Side-chain replacements in a minibinder against YceD

The site on the large ribosomal RNA subunit accumulation protein YceD, from Pseudomonadota, posed a mixed chemical problem. Acidic side chains lay beside leucines and a proline-containing loop, so a binder had to accommodate charged, nonpolar and backbone groups within one surface. All structures and binding changes reported here were predicted by computation, not observed in experiments.

Target sequence, possibly a single domain of the protein: MLLNELPKYIQPVKLCRTAPLKGTQLSGDISLCNLNDLSQELKSQKNAVVSVSLNFSTDGEGICCIKGDLAVNLSLICQRCLQPMDYFLESSFQVSPVASDQEAQHLPSRYEPLLTHDGEISLAEWIAEEIHLALPLAPRHEPSCVSYDTKDEGDESGSNSPGSPFAKLADLK

Starting sequence of the 80-residue minibinder: NYYRSYKPRRVSPDITAEVLELYKDEDGNKYVRVRFEDRGRLITAEMRNGKFKVEADRDLPDKVRRIVLRFARRLLKLLQ

Modelled complex:
């Protein structure tokens, strides 16, 4: 079992059909150490806790829909100054369970396919994948990096530089 | 204005991604091209003119194909 009695496996289509108009809500916290298939970058943050909120429903065309939100505080290495940075990772996603890649190809573009296996999916594997997909391309301090490349000198003076082009790209989501 | 290449980054424990193209031109056309490596398997995902193509140097497992496409589609959303 994951934290707060979140199930290890779910049957997404069944959840979407239990209360198709009202939706079925599944929410809880998951320690990173309870997720499967984490990269070493994420495994090193064993005390991080992911807040997860999933709503299972059926849309007006009869398509199963899962609207999800996750949030976790991570420590990443800033690519500009190479120092640790706190990063509040958030992801909102809208997926639809499918049994095959053939089914996935027929989904409306508003949904991302969520591949199931015999109608089931591992929550720990799915949330780990969502985190990896949401990681920034080039993490940098916010606001524009005020840290310095004077790490060996211990200087605490602030940076006066405006943000770099890479900082703008890192803020795209 | 333009995207500069980034170091390859992990998008799963075994898959790295190198973004080769990620930009929107003056007419609003979106260009995404990403090279992936999965334990020696080489994979390219490219979107041009509203179509995604995924090519690999050998058989592409369903899970890997899905991760590759999800990453590329998430990049496309960054341009919106």
């Amino acid at each position: 079992m994951l934290l707060n009695e979140l199930p290890k496996y779910i049957q997404p289509v069944k959840l979407c059909r239990t209360a198709p108009l009202k939706g079925t809500q599944l929410s809880g916290d998951i320690s990173l150490c309870n997720l499967n298939d984490l990269s070493q970058e994420l495994k090193s943050q064993k005390n991080a806790v992911v807040s997860v909120s999933l709503n299972f429903s059926t849309d007006g065309e009869g398509i199963c829909c899962i609207k999800g939100d996750l949030a976790v505080n991570l420590s990443l290495i800033c690519q500009r100054c190479l120092q640790p940075m706190d990063y509040f990772l958030e992801s909102s996603f809208q997926v639809s369970p499918v049994a095959s890649d053939q089914e996935a190809q027929h989904l409306p573009s508003r949904y991302e396919p969520l591949l199931t296996h015999d109608g089931e999916i591992s929550l720990a594997e799915w949330i780990a994948e969502e985190i990896h997909l949401a990681l920034p391309l080039a993490p940098r301090h916010e606001p524009s990096c005020v840290s310095y490349d004077t790490k060996d000198e211990g200087d605490e003076s602030g940076s006066n530089s405006p943000g770099s082009p890479f900082a703008k790209l890192a803020d795209l989501k | 204005n333009y995207y500069r290449s980034y170091k390859p980054r992990r998008v799963s424990p075994d898959i790295t991604a190198e973004v080769l193209e990620l930009y929107k031109d003056e007419d609003g056309n979106k260009y995404v091209r990403v090279r992936f490596e999965d334990r020696g398997r080489l994979i390219t995902a490219e979107m041009r003119n509203g179509k995604f193509k995924v090519e690999a140097d050998r058989d592409l497992p369903d899970k890997v194909r899905r991760i590759v496409l999800r990453f590329a589609r998430r990049l496309l959303k960054l341009l919106q």

The starting model placed the binder's helix against the target's Glu112, Glu129, Glu130 and Leu133, and its first strand beside the target loop spanning Leu135 to Ala138. Each design was made from, and compared with, the baseline, meaning the best sequence up to that point. Replacements always refer to binder residues.

Design 1. The main finding for Tyr6→Glu with Leu75→Gly was that the pair weakened the predicted interaction. Tyr6, in the binder's N-terminal loop, had rested against the target's Leu137, Ala138 and Phe166, and Leu75 had reached Leu137 from the helix. In a shifted pose, Glu6 only grazed the target's Lys168, and Gly75 its Phe166 and Leu169. Loss of nonpolar cover over Leu137 was a plausible cause, although the replacements were not tested separately. The starting sequence remained the baseline.

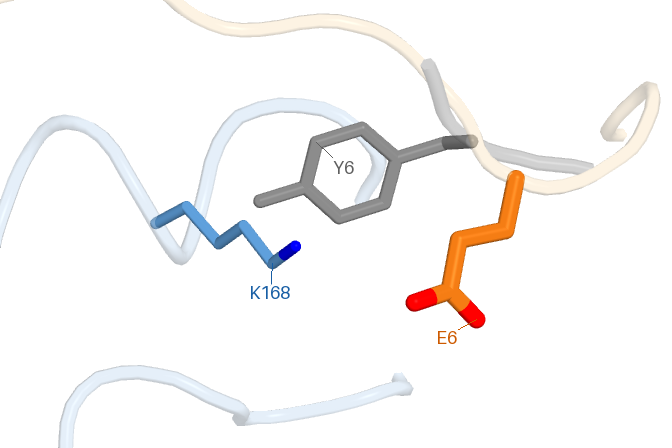
Tyr6→Glu near target Lys168, with the old binder laid onto the new pose; the old side chain is gray, the new one orange and target residues blue. These views use one predicted model apiece and draw its polar contacts as dashes; only those that persist from model to model count as bonds in the text.

Design 2. Arg9→Asn, Lys77→Arg and Leu78→Phe were together predicted to be unfavorable for binding. From the first strand, Arg9 had hydrogen-bonded to the backbone of the target's His132, Leu135 and Pro136, whereas the shorter Asn9 kept only a contact with Leu137. On the helix, position 77 traded a salt bridge with target Glu112 for a hydrogen bond to the backbone of Ser92, and position 78 moved from target Leu172 to Leu137. Either polar loss could have contributed, and the set was discarded.

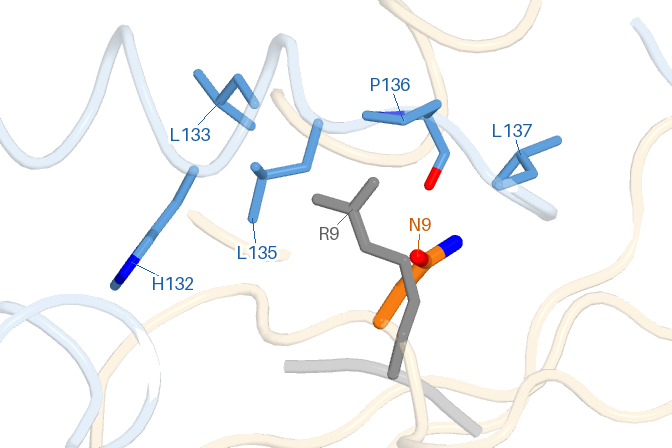
Arg9→Asn beside target His132, Leu133, Leu135, Pro136 and Leu137.

Design 3. Put simply, Arg10→Ala, Glu18→Gln and Asp62→Glu made the binder hold the target more tightly in the model. The strand positions offered little explanation, since residue 10 touched the target only lightly in either form and residue 18 made no stable contact. On the helix, Glu62 remained near the like charge of target Asp101 but no longer pressed against it, which may have eased repulsion. The binder's Arg70 also settled against target Glu129 as the pose shifted. No replacement could be credited alone, and all three entered the baseline.

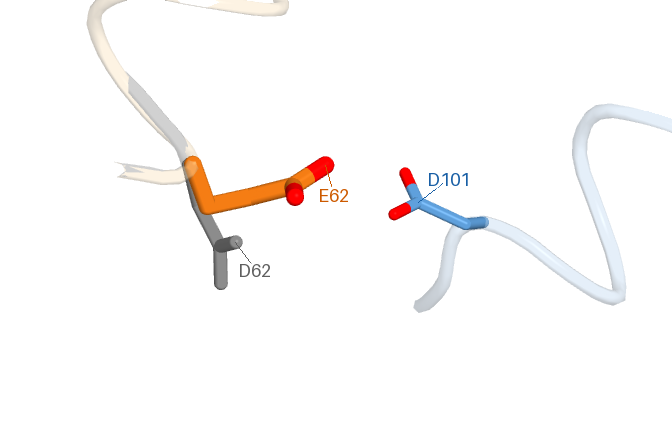
Asp62→Glu near target Asp101, with the old binder laid onto the new pose.

Design 4. In the variant carrying Asn1→Gln and Phe71→Tyr, predicted recognition of the target was about equal to that of the baseline. The terminal residue stayed clear of the target, and the helix's Tyr71 lay against target Leu133 as phenylalanine had, suggesting room for the added hydroxyl. The binder's Arg9 lost its hydrogen bonds to target His132 and Leu135 but gained a salt bridge with Glu41, a possible compensation. Neither replacement was retained.

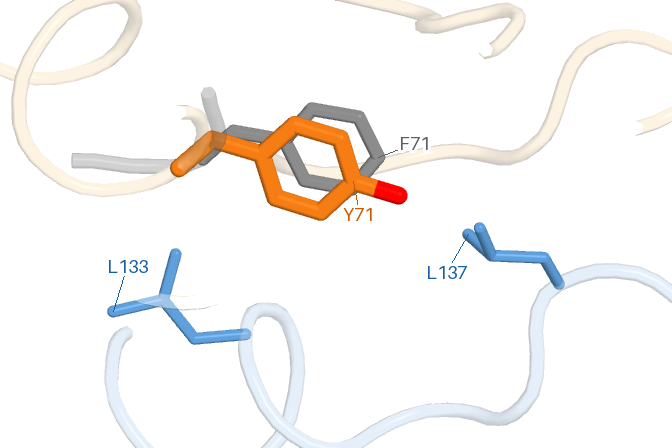
Phe71→Tyr with target Leu133 and Leu137.

Design 5. Upon the replacements Arg4→Ser, Leu20→Trp and Arg70→Tyr, the complex was predicted to form far less readily. The model could not place this binder reliably, so only the former contacts could be interpreted. Arg70, on the helix, had formed salt bridges with the target's Glu112, Glu129 and Glu130 while lying against Leu133, and a neutral tyrosine could not supply that charge pairing. Arg4 in the loop had merely brushed target Phe166, and Leu20 in the second strand had no lasting target contact. Arg70 was the likeliest source of the loss, though a bulky Trp20 might also have disturbed the fold. The baseline was unchanged.

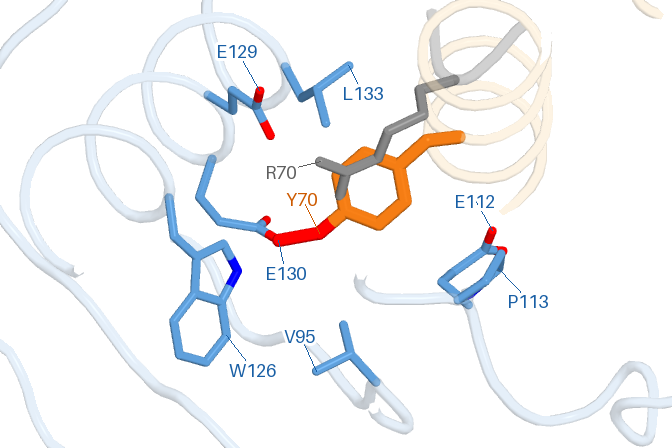
Arg70→Tyr with target residues including Glu112, Glu129, Glu130 and Leu133.

Design 6. Lys53→Glu with Arg73→Met gave essentially no change in predicted binding. Position 53, in the fifth strand, stayed off the interface with either charge. The helix's Arg73 had lacked a persistent partner, whereas Met73 lay against the target's Glu129 and Leu133. Because the binder adopted a different pose, this contact was not simply an addition to the old interface. The pair was not carried forward.

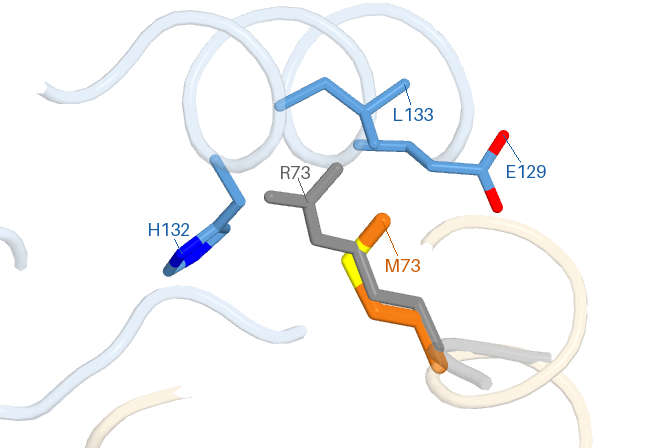
Arg73→Met near target Glu129, His132 and Leu133, with the old binder laid onto the new pose.

Design 7. The point to note about Tyr2→Leu and Glu21→Arg was that they left the computed interaction much as it was. Position 2, in the N-terminal loop, exchanged a glancing contact with target Asn160 for one with Leu169. Position 21, in the second strand, engaged the target in neither form. Both appeared peripheral, and the baseline stood.

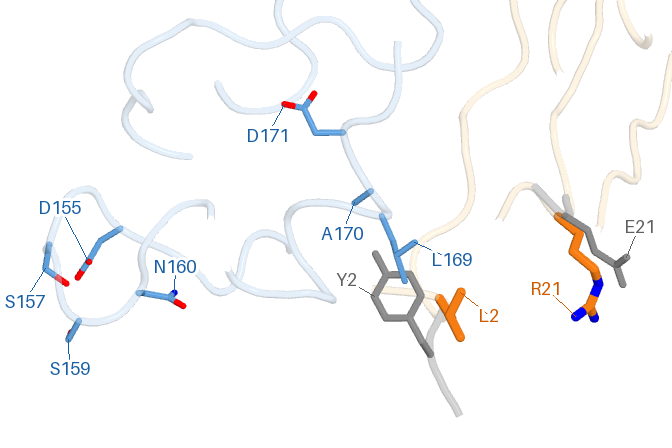
Tyr2→Leu and Glu21→Arg, shown with target residues including Asn160 and Leu169.

Design 8. For Arg4→Glu, Arg9→Gln and Leu79→Phe, the predicted effect was strongly unfavorable. Gln9 touched target Leu137 but made none of arginine's hydrogen bonds to the backbone of His132, Leu135 and Pro136. Glu4 lost a faint contact with target Phe166, and position 79, in the C-terminal loop, remained unengaged. A new salt bridge between the binder's Arg65 and target Asp101 did not make up the deficit. The result again pointed to Arg9 without isolating it, and the design was set aside.

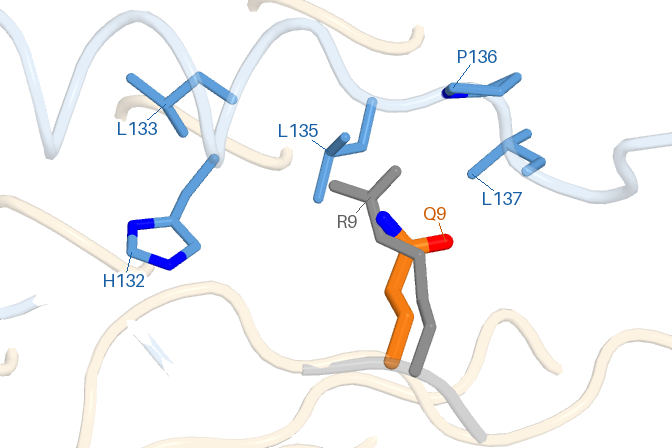
Arg9→Gln beside target His132, Leu135, Pro136 and Leu137.

Design 9. In plain terms, Arg9→Leu with Leu20→Gln was expected to make the binder hold far less tightly. Leu9 met target Leu137, but its hydrocarbon side chain could donate no hydrogen bonds to the neighboring backbone. The binder's Tyr6 and Val19 also lost their contacts with Leu137 as the pose moved. Nonpolar contact at position 9 thus seemed a poor substitute for arginine, although Gln20, which did not engage the target, may have destabilized the binder itself. Both replacements were dropped.

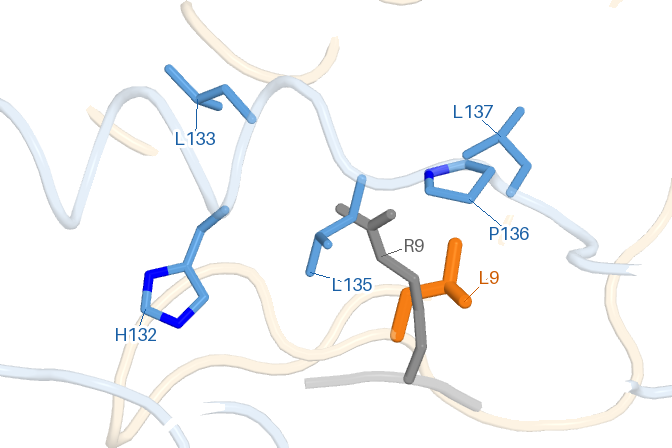
Arg9→Leu beside target His132, Leu135, Pro136 and Leu137.

Design 10. With Tyr2→Phe, Arg4→Leu and Tyr6→Phe in the N-terminal loop, modelled recognition roughly matched the baseline. Phe6 preserved the contact with target Leu137, implying that the tyrosine hydroxyl was dispensable. Leu4 skimmed target Phe166 as arginine had, and Phe2 had no consistent partner. The more hydrophobic loop offered no apparent advantage and was not adopted.

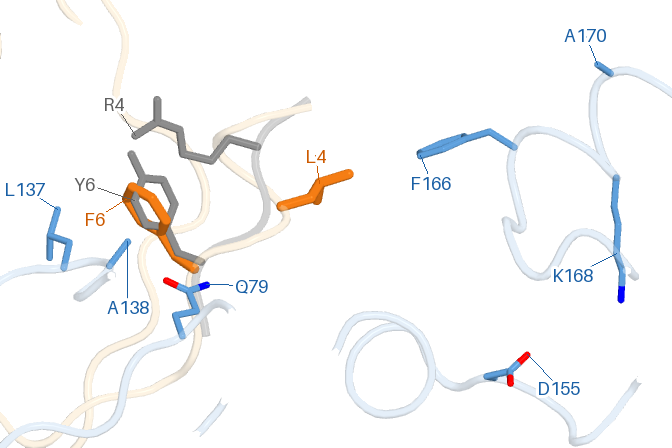
Arg4→Leu and Tyr6→Phe with target residues including Leu137, Ala138 and Phe166.

Design 11. After Arg9→Gln and Glu62→Asp, the complex formed less readily in the prediction. Gln9 again gave up the backbone hydrogen bonds for a contact with target Leu137. The binder's Tyr3 moved onto Leu137, while Tyr6 and Val19 left it. Asp62 restored the starting residue and remained near the like charge of target Asp101. The reversion may have contributed, but removal of Arg9 was the feature shared with designs 2, 8 and 9. The baseline kept Arg9 and Glu62.

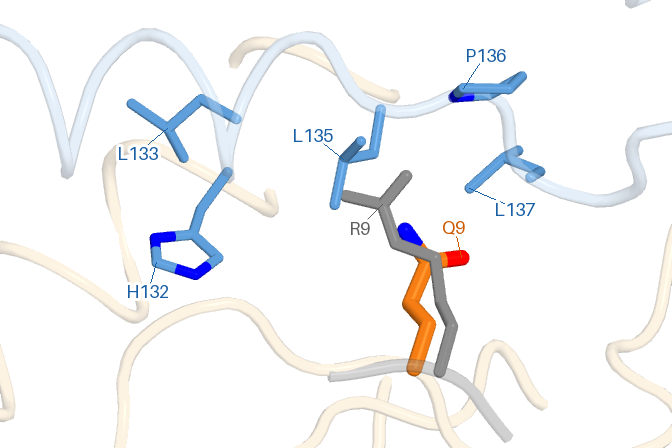
Arg9→Gln with the target segment from His132 to Leu137.

Design 12. Tyr6→Leu with Pro13→Gly produced no appreciable change in computed binding. Leu6 left target Leu137 for Glu153 and Gly154, while the binder's Tyr3 took up contact with Leu137. In the loop after the first strand, Pro13 had leaned on the target's Asp37 and Leu38. Gly13, which has the amide hydrogen that proline lacks, formed a backbone-to-backbone hydrogen bond with Asp37 instead. These exchanges may have balanced out, and neither replacement was kept.

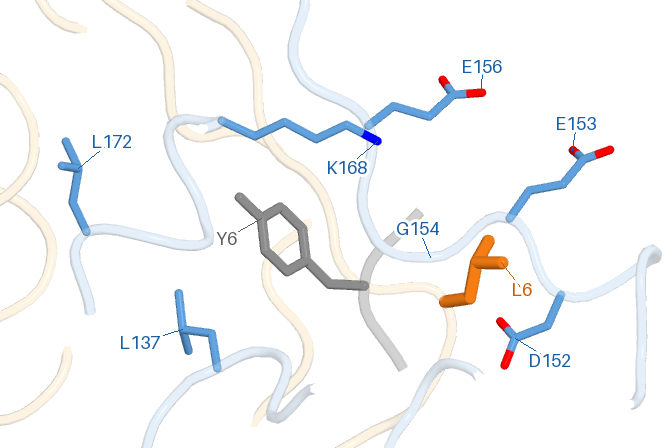
Tyr6→Leu with target residues including Leu137, Glu153 and Gly154.

Design 13. The key observation for Lys7→Pro with Arg66→Ser was that they strengthened the predicted interaction. Pro7 maintained lysine's contact with target Gln79 and may have stiffened the N-terminal loop. On the helix, Arg66 had no stable partner in the baseline, and Ser66 only brushed target Leu115. The clearer change involved the binder's nearby Glu62, which now lay against the target's Asp101 and Leu115 and hydrogen-bonded to the Asp101 backbone. The smaller serine may have allowed this closer approach, but its effect could not be separated from the proline's. Both joined the baseline.

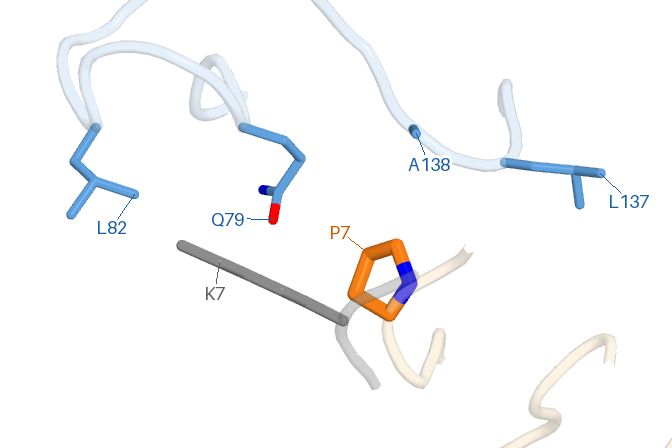
Lys7→Pro with target Gln79, Leu82, Leu137 and Ala138.

Design 14. The combination of Arg48→Tyr, Glu62→Tyr and Ile67→Val was computed to be highly unfavorable. The local contacts did not explain this. Tyr62 kept those with the target's Ser100, Asp101 and Leu115, added a hydrogen bond to the Ser100 backbone and removed a like-charge pairing. Position 48, in the fourth strand, stayed off the target, and the helix's position 67 touched it only marginally. Elsewhere, the binder's Pro7 parted from target Gln79 and its Arg73 from target Glu112. Altered packing within the binder was possible but unproven, and the set was rejected.

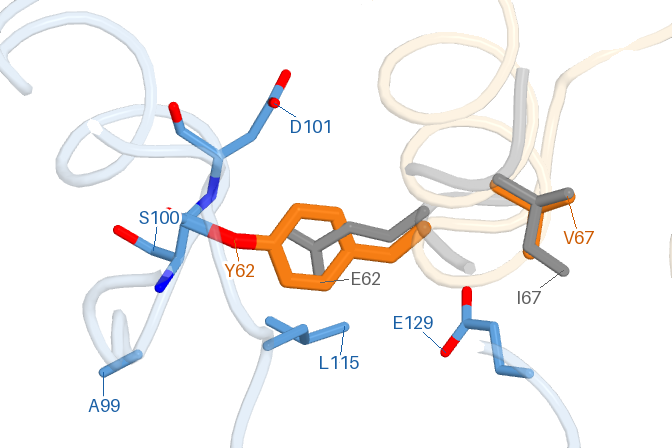
Glu62→Tyr and Ile67→Val with target residues including Ser100, Asp101, Leu115 and Glu129.

Design 15. Simply stated, Tyr31→Ile, Leu75→Ala and Lys77→Arg left the binder's predicted grip about as before. On the helix, Ala75 scarcely reached target Leu137, which leucine had contacted firmly, and the binder's Phe71 lost contact with target Leu133. Arg77, however, formed a salt bridge with target Glu112 that Lys77 did not make in this baseline. Position 31, in a loop, remained away from the target. The added charge pair may have offset the lost packing. The baseline did not change.

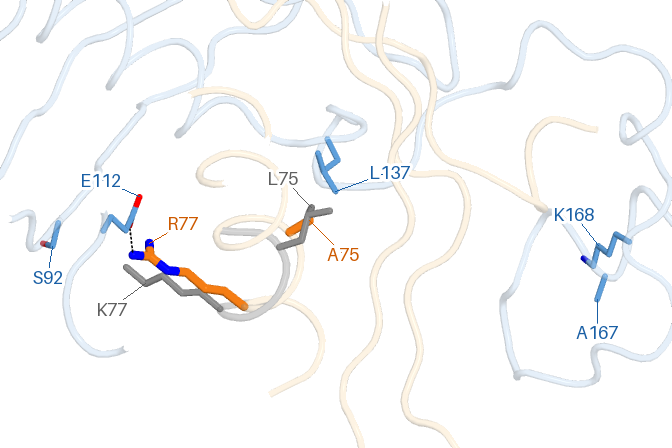
Lys77→Arg and Leu75→Ala with target residues including Glu112 and Leu137.

Design 16. In the Glu21→Pro, Leu75→Asn variant, predicted recognition was poorer than in the baseline. The polar Asn75 made only slight contact with target Leu137, and no new salt bridge appeared as one had alongside Ala75. Pro21 did not engage the target, but proline can disrupt a strand's backbone hydrogen bonding, so either replacement could have been responsible. Neither was retained.

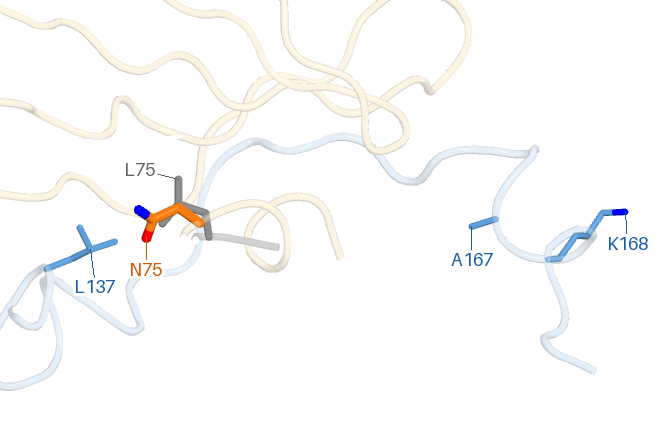
Leu75→Asn with target Leu137, Ala167 and Lys168.

The best sequence overall was design 13, which carried Lys7→Pro, Arg10→Ala, Glu18→Gln, Asp62→Glu and Arg66→Ser. It was predicted to bind far better than the starting minibinder, and its interface was modelled with confidence.

Final sequence: NYYRSYPPRAVSPDITAQVLELYKDEDGNKYVRVRFEDRGRLITAEMRNGKFKVEADRDLPEKVRSIVLRFARRLLKLLQ

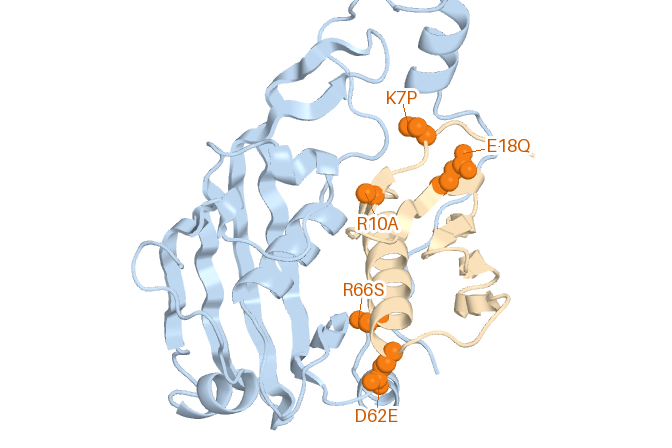
The whole final complex, with the target in pale blue, the binder in pale orange and the side chains that differ from the start as orange spheres.

The predictions favored arginine at binder position 9, where it finally bridged to target Glu41, lay along Leu135 and hydrogen-bonded to the Pro136 backbone. Every design with asparagine, glutamine or leucine there fared worse, although each carried other replacements. They also favored positive charge facing the target's acidic cluster, with Arg70 paired to Glu112, Glu129 and Glu130, and Arg74 to Glu112 and Glu130. Arg74 was never varied, so its role rested on contacts alone.

Beside these charges, the favored interface covered target Leu133 with an aromatic ring at binder position 71, and target Leu137 with the binder's Tyr6, Val19, Phe71, Leu75 and Leu78. Phenylalanine or leucine was tolerated at position 6, as was alanine at position 75 when accompanied by Arg77. The best model combined Pro7 near target Gln79 with Glu62 and a small Ser66 near target Asp101 and Leu115. The predictions argued against removing Arg9 or Arg70 and, less firmly, against glutamate at position 6, glycine or asparagine at position 75, and changes to strand residue Leu20 or a proline at position 21.